# Nanobody changes on a charged helical surface

The site on this bacterial tetratricopeptide repeat protein posed a problem of mixed chemistry. Its helices placed glutamates beside arginines and a lysine, with a few hydrophobic residues among them. A binder had to accommodate both signs of charge and cover nonpolar surface without stranding polar groups away from water.

Target sequence: MIKTDPENALFHYMLGLEYLKAEHSGKAVEPLRESIRIKPDYSAAYRELGKALEKEEQTSEAIEIYEKGIDVAEEQGDLQTAKEMRVFVKRLHKK

Starting nanobody: EVQLVESGGGVVQPGGSLRLSCVASRIDVKKYVMAWYRQTPGNQRDWLATIITERSKTYADSVKGRFTVSRDNAKNTVYLQMNSLRPEDTALYYCRDQNNGYWGQGTLVTVSS

Predicted starting complex, target first:
Amino acid sequence: MIKTDPENALFHYMLGLEYLKAEHSGKAVEPLRESIRIKPDYSAAYRELGKALEKEEQTSEAIEIYEKGIDVAEEQGDLQTAKEMRVFVKRLHKK
Amino acid sequence: EVQLVESGGGVVQPGGSLRLSCVASRIDVKKYVMAWYRQTPGNQRDWLATIITERSKTYADSVKGRFTVSRDNAKNTVYLQMNSLRPEDTALYYCRDQNNGYWGQGTLVTVSS
């Protein structure tokens, strides 16, 4: 499938980051989901999607995304990203 | 020995509804990104819907508002609820594990008057 090209996942990820940088968190959600659809082992995309969802007050979905992202990051050996998301989940459970 | 087995296809009139099931063995559907595709003769498989988590899902424009993907983790099953069916939805429908690339055998949906 042409649309499963890893470069396409990166383009969607970067678009999501630009929306987050611009404080347009709601607009970041769909590109970040698309990045995950194309490349479901892309650990960083889960972290950024969780951040976007938090800013949109969608805390339950953010926790689910972070927890999935932790599993993905550990499978990829990206222990730093997994650690970051564990901190985020712990913070969200205190709310 | 991973298997994905789709079911629930059949013949339905336009405007009707069907729910497709995809039962997985040897993988845990909650751990992976699961998707539905469909295929008509002579064409590539078209992506329809993806479930990332219980609350994080995405859909192709052609099915938004009509199809809903969901899952039941206890039954290790992914569902596709299809409403407002149209003749152009006639196809062989496949479940896919997006992480590992496994496909089911497909279930046929026919929408005709």

All structures and effects came from computation, not experiment. Residues were numbered sequentially along each chain, without an antibody numbering scheme. Every change was made in the nanobody, and each mutant was built on and compared with the template, the best design up to that point.

## Y32M

Y32, in CDR1, hydrogen-bonded through its backbone to target K68. The Y32M mutant was predicted to lose much of its affinity and could not be placed reliably on the target. Methionine has the same backbone, so that contact did not explain the loss; the aromatic ring may have supported the loop.

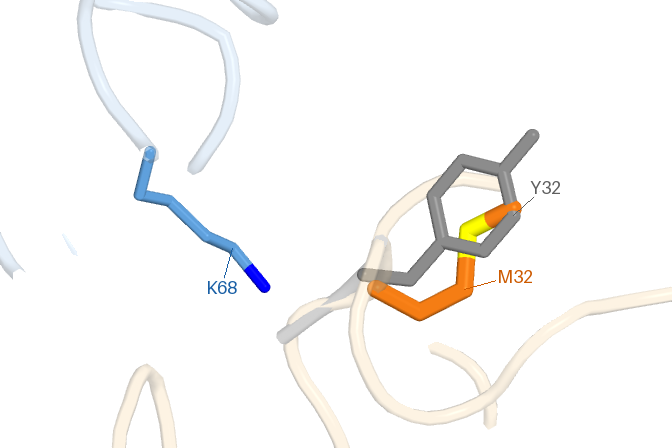
Y32M overlaid on the template's pose near target K68, with the old side chain gray, the new one orange and target residues blue. Only one of the repeated predictions is pictured each time, with dashes for its possible hydrogen bonds; the text follows the consensus of the predictions, so the two can differ.

## K31R

K31, also in CDR1, made another backbone hydrogen bond to target K68. Relative to the template, K31R seemed to favor complex formation in the model. Arginine kept that bond and added a salt bridge with target E75, probably helped by its longer reach. This mutant became the template.

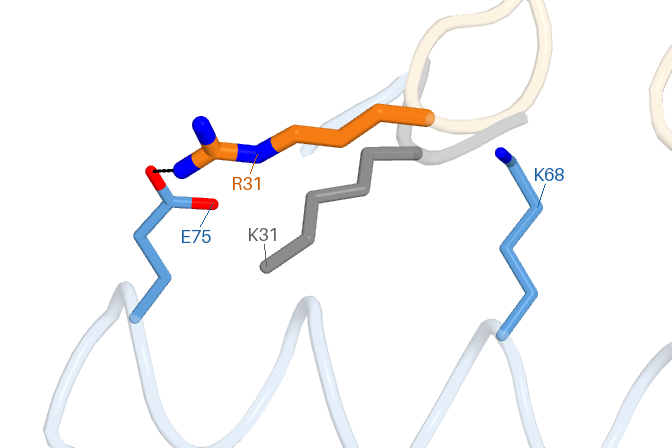
K31R with target K68 and E75.

## E54W, S56A and T58S

In CDR2, E54 grazed target E64, while S56 hydrogen-bonded to target R33 and E61 and packed against E61 and I65. T58 now rested on target R33. Together, the changes were predicted to weaken the interaction greatly, leaving no dependable pose. Losing the S56 hydroxyl was a plausible cause, though the other changes could have contributed.

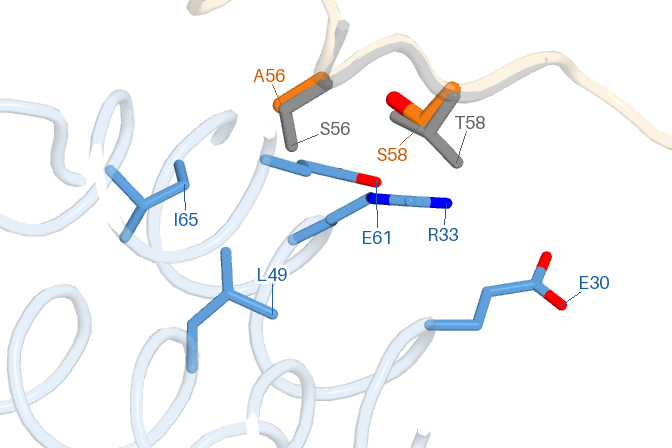
S56A and T58S overlaid on the template's pose near target E30, R33, E61 and I65.

## K30R, Y32N and S56T

The backbone of K30 bonded to target K68, which Y32 hardly reached in this template. S56 linked target R33 and E61. The computed effect on binding was severely detrimental. No convincing complex emerged, and a disturbance of CDR1 could not be separated from one in CDR2.

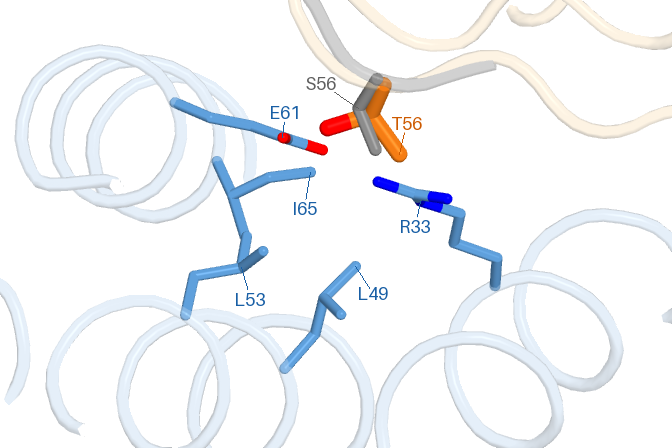
S56T overlaid on the template's pose near target R33, E61 and I65.

## R31Y, T50Q and R55L

R31 engaged target K68 and E75. In CDR2, T50 lay against target R37, and R55 packed along target S60, E61 and E64, holding E64 by a salt bridge and a backbone hydrogen bond. This mutant was expected to lose affinity sharply, and its placement was uncertain. Removing two positive charges that faced glutamates offered a likely, but unisolated, reason.

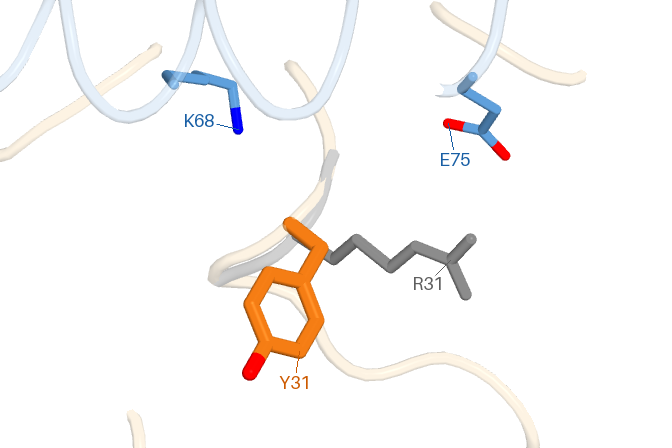
R31Y overlaid on the template's pose near target K68 and E75.

## E54D

E54 made only glancing contact with target E64. Relative to the template, E54D was predicted to strongly disfavor complex formation, with no reliable pose. So faint a contact did not explain this. Holding the negative charge closer to the backbone may have altered the CDR2 turn.

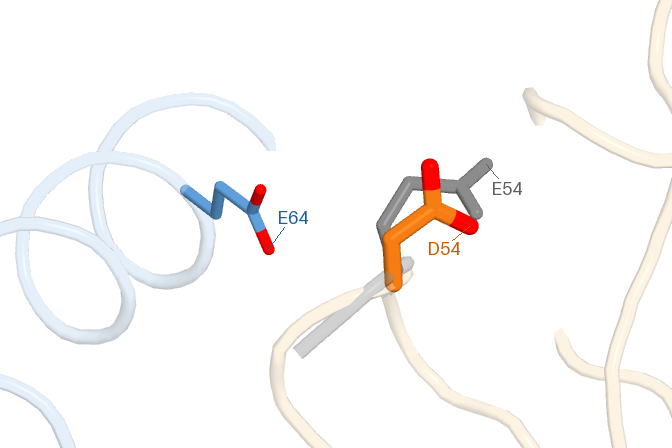
E54D overlaid on the template's pose near target E64.

## T58I

T58 packed against target R33. Replacing it with isoleucine strengthened the modelled interaction. I58 spread across target E30, R33, E34 and R37. These charged residues have hydrocarbon stems, which probably suited a larger nonpolar side chain while their tips stayed in water. T58I joined K31R in the template.

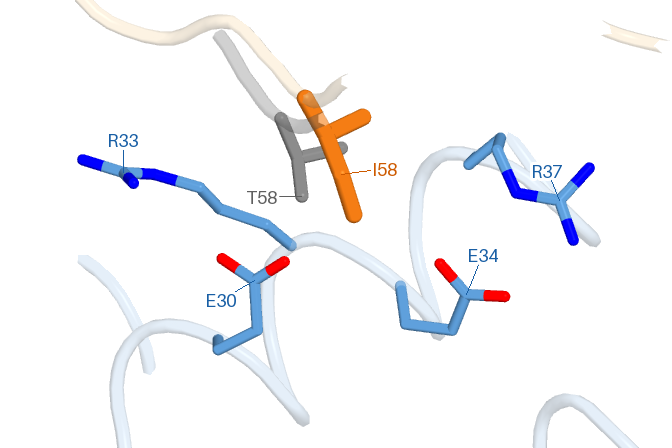
T58I with target E30, R33, E34 and R37.

## R31K, E54V and Q98S

R31 bridged to target E75, E54 brushed target E64, and Q98 in CDR3 hydrogen-bonded to the backbone of target R37. The combined effect on predicted binding was favorable. K31 kept its backbone bond to K68 but lacked the salt bridge, V54 still only brushed E64, and S98 gave up the hydrogen bond for a faint touch on target P40.

The contacts did not account for the gain. Removing an acid near E64 may have eased repulsion, but no change was isolated. All three were carried forward, returning position 31 to lysine.

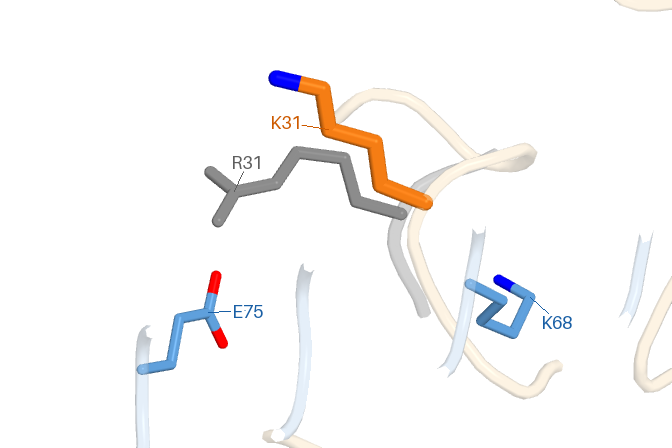
R31K with target K68 and E75.

## S56T

S56 hydrogen-bonded to target R33 and E61 and packed against E61 and I65. The S56T mutant was predicted to lose affinity. Threonine kept the E61 bond and the I65 contact, but merely packed against R33. Nearby, the binder's I52 lost its packing on R33 and gained a backbone bond to target K68. The extra methyl group probably disturbed a close fit, and serine was retained.

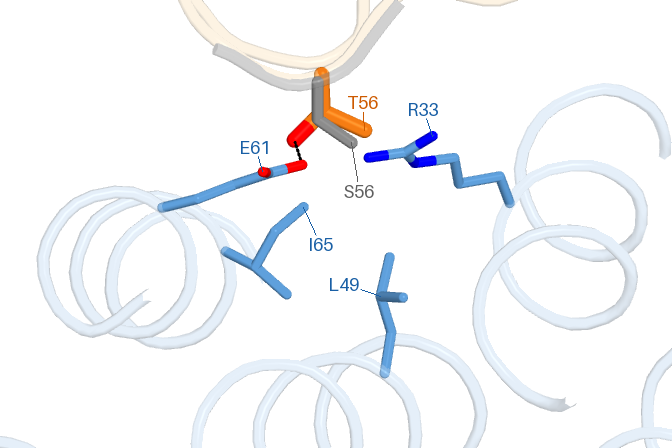
S56T with target R33, L49, E61 and I65.

## T50E

T50 sat against target R37. Relative to the template, T50E seemed to disfavor complex formation heavily, and the model found no trustworthy pose. Although glutamate can pair with arginine, this spot may have needed threonine's compact shape or been too enclosed for a charge.

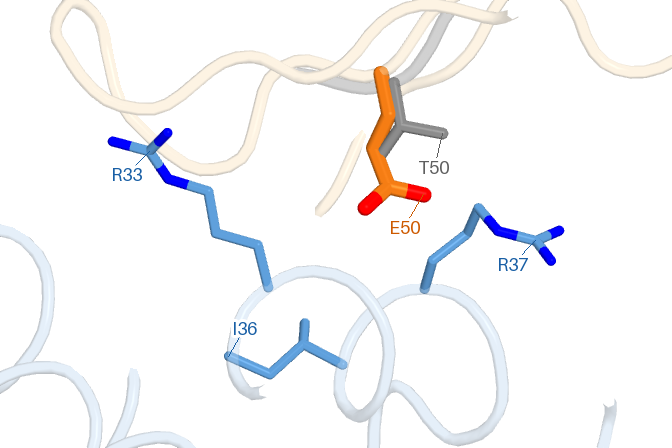
T50E with target R33, I36 and R37.

## R55K, K57S and N99L

R55 formed the salt bridge with target E64, K57 in CDR2 skimmed target R33, and N99 in CDR3 packed on target P40. These changes greatly weakened the predicted interaction, and no pose was secure. Lysine preserved the charge at 55 but perhaps not arginine's broad contact, although either accompanying change could have been responsible.

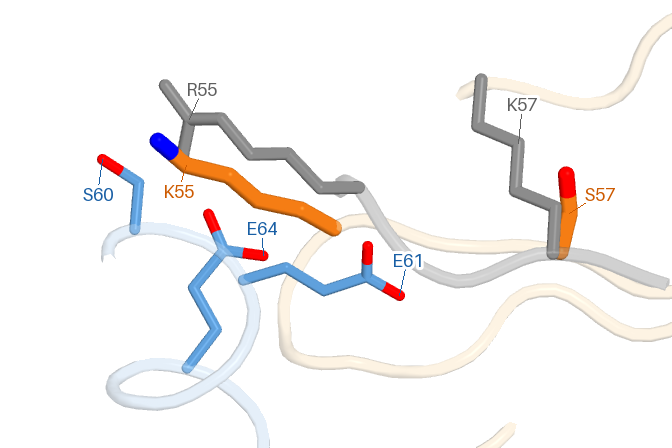
R55K and K57S overlaid on the template's pose near target S60, E61 and E64.

## V54T, S56G and S98M

V54 and S98 lightly touched target E64 and P40, respectively, while S56 bonded to target R33 and E61. The computed effect on binding was highly detrimental, without a credible complex. Glycine removed the hydroxyl and may have loosened CDR2, but its share of the loss was unknown.

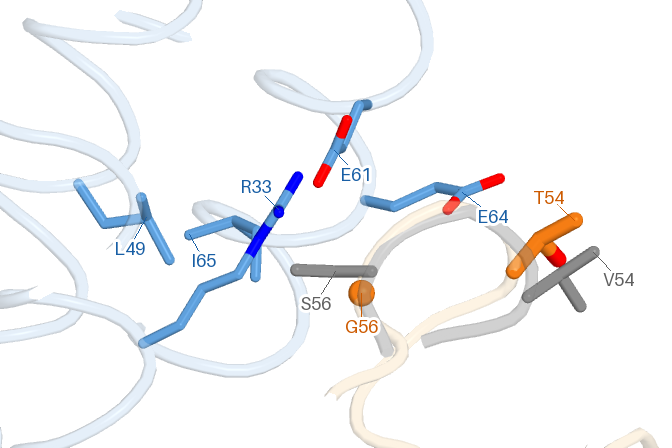
S56G and V54T overlaid on the template's pose near target R33, E61, E64 and I65.

## I52W, R55A and I58Y

I52 packed against target R33, I36 and K68, R55 held target E64, and I58 now covered target R33, E34 and R37. The mutant was expected to suffer a large loss of affinity and had no well-defined pose. Two bulky rings could have crowded the interface, while alanine could not form the salt bridge.

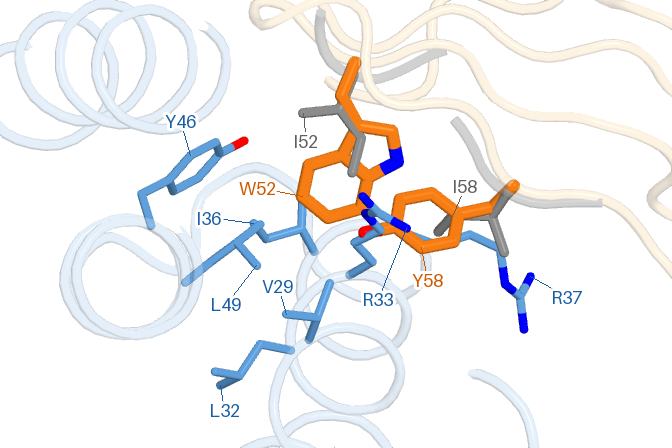
I52W and I58Y overlaid on the template's pose near target R33, I36, R37 and Y46.

## T50S, T53L and S98E

T50 contacted target R37, and S98 grazed target P40. T53, in CDR2, hydrogen-bonded to target E64 and packed against E64 and I65. Relative to the template, this combination was predicted to strongly disfavor complex formation, and its position on the target was unresolved. Leucine's added bulk and missing hydroxyl offered one possible explanation among the three changes.

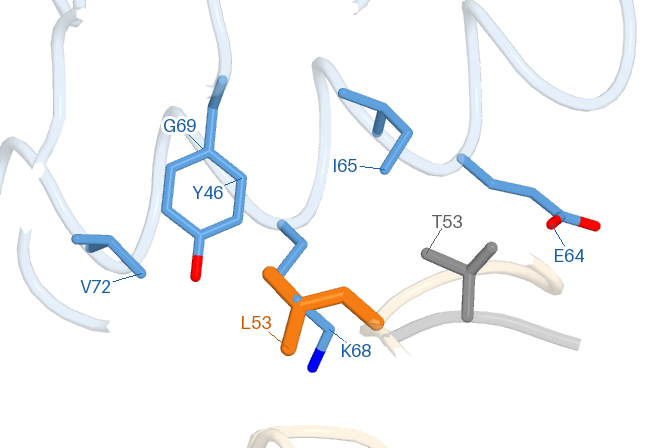
T53L overlaid on the template's pose near target Y46, E64, I65 and K68.

## T50I, I52L and T53S

T50 lay on target R37, I52 on target R33, I36 and K68, and T53 on target E64 and I65. Changing all three markedly weakened the modelled interaction and left the pose in doubt. The substitutions were chemically mild, but two removed branching next to the backbone, which may have shaped CDR2.

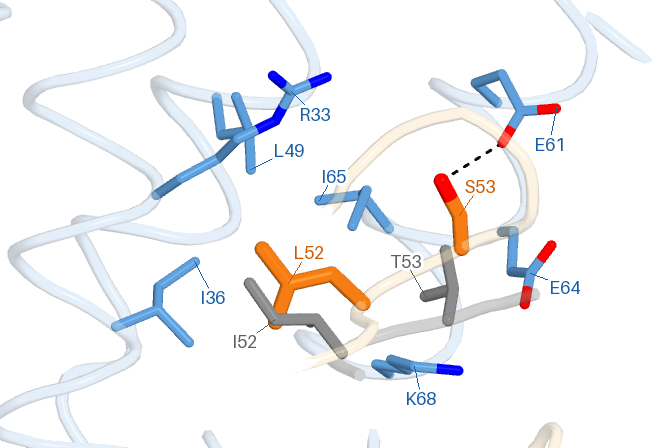
I52L and T53S with target R33, I36, E64, I65 and K68.

## S56N

S56 sat against target I65, bonding to target R33 and E61. The predicted effect of S56N on binding was severely detrimental, and no reliable pose remained. Asparagine can both donate and accept hydrogen bonds, so, as with threonine, the likely trouble was fitting a larger group into serine's space.

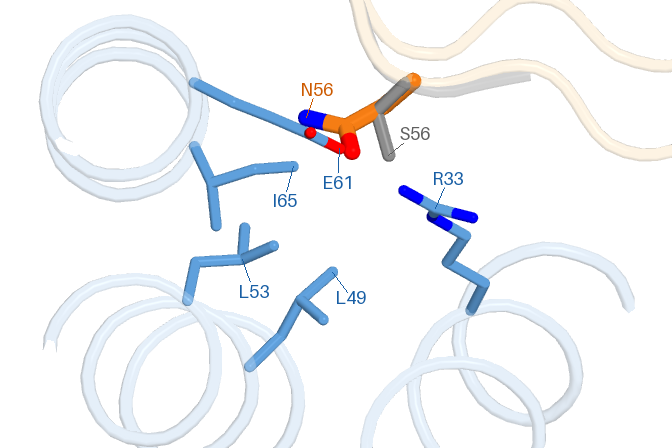
S56N overlaid on the template's pose near target R33, E61 and I65.

## The best design and what the target wanted

The best design differed from the start by E54V, T58I and Q98S. It was predicted to bind far better, with a confidently modelled interface.

Final sequence: EVQLVESGGGVVQPGGSLRLSCVASRIDVKKYVMAWYRQTPGNQRDWLATIITVRSKIYADSVKGRFTVSRDNAKNTVYLQMNSLRPEDTALYYCRDSNNGYWGQGTLVTVSS

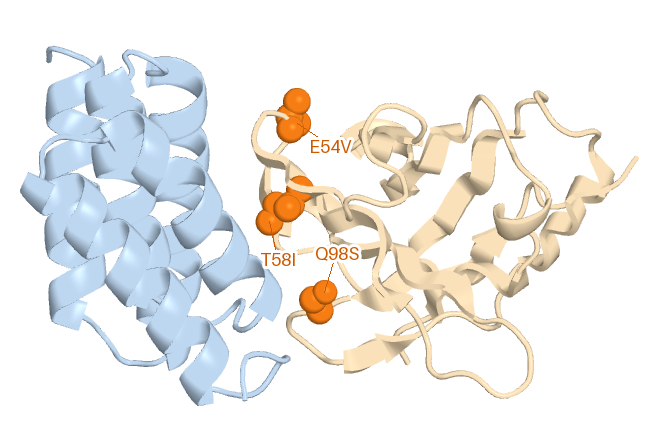
The final complex, with the target pale blue, the binder pale orange and side chains that differ from the start shown as orange spheres.

The predictions favored an interface carried by the binder's CDR2. Position 56 suited serine, small enough to sit by target I65 while bonding to R33 and E61. Position 58 suited isoleucine, lying across target R33, E34 and R37. The best design also kept I52 against target I36, T50 against target R37, and the T53 hydroxyl and R55 charge at target E64. Support for keeping I52, T53 and R55 came only from their contacts and from combined changes.

Around this core, the binder's backbone at positions 30 to 32 held target K68, V33 and N99 covered target P40, and framework W47 packed on target R37. Arginine at 31 helped when tested alone, although the best design did without it. Valine at 54 and serine at 98 were favored only as part of a group.

The predictions argued against enlarging S56, and against glutamate at 50, aspartate at 54 and methionine at 32. Overall, they favored compact, closely fitted side chains at the center, with nonpolar cover for the stems of the target's charged residues.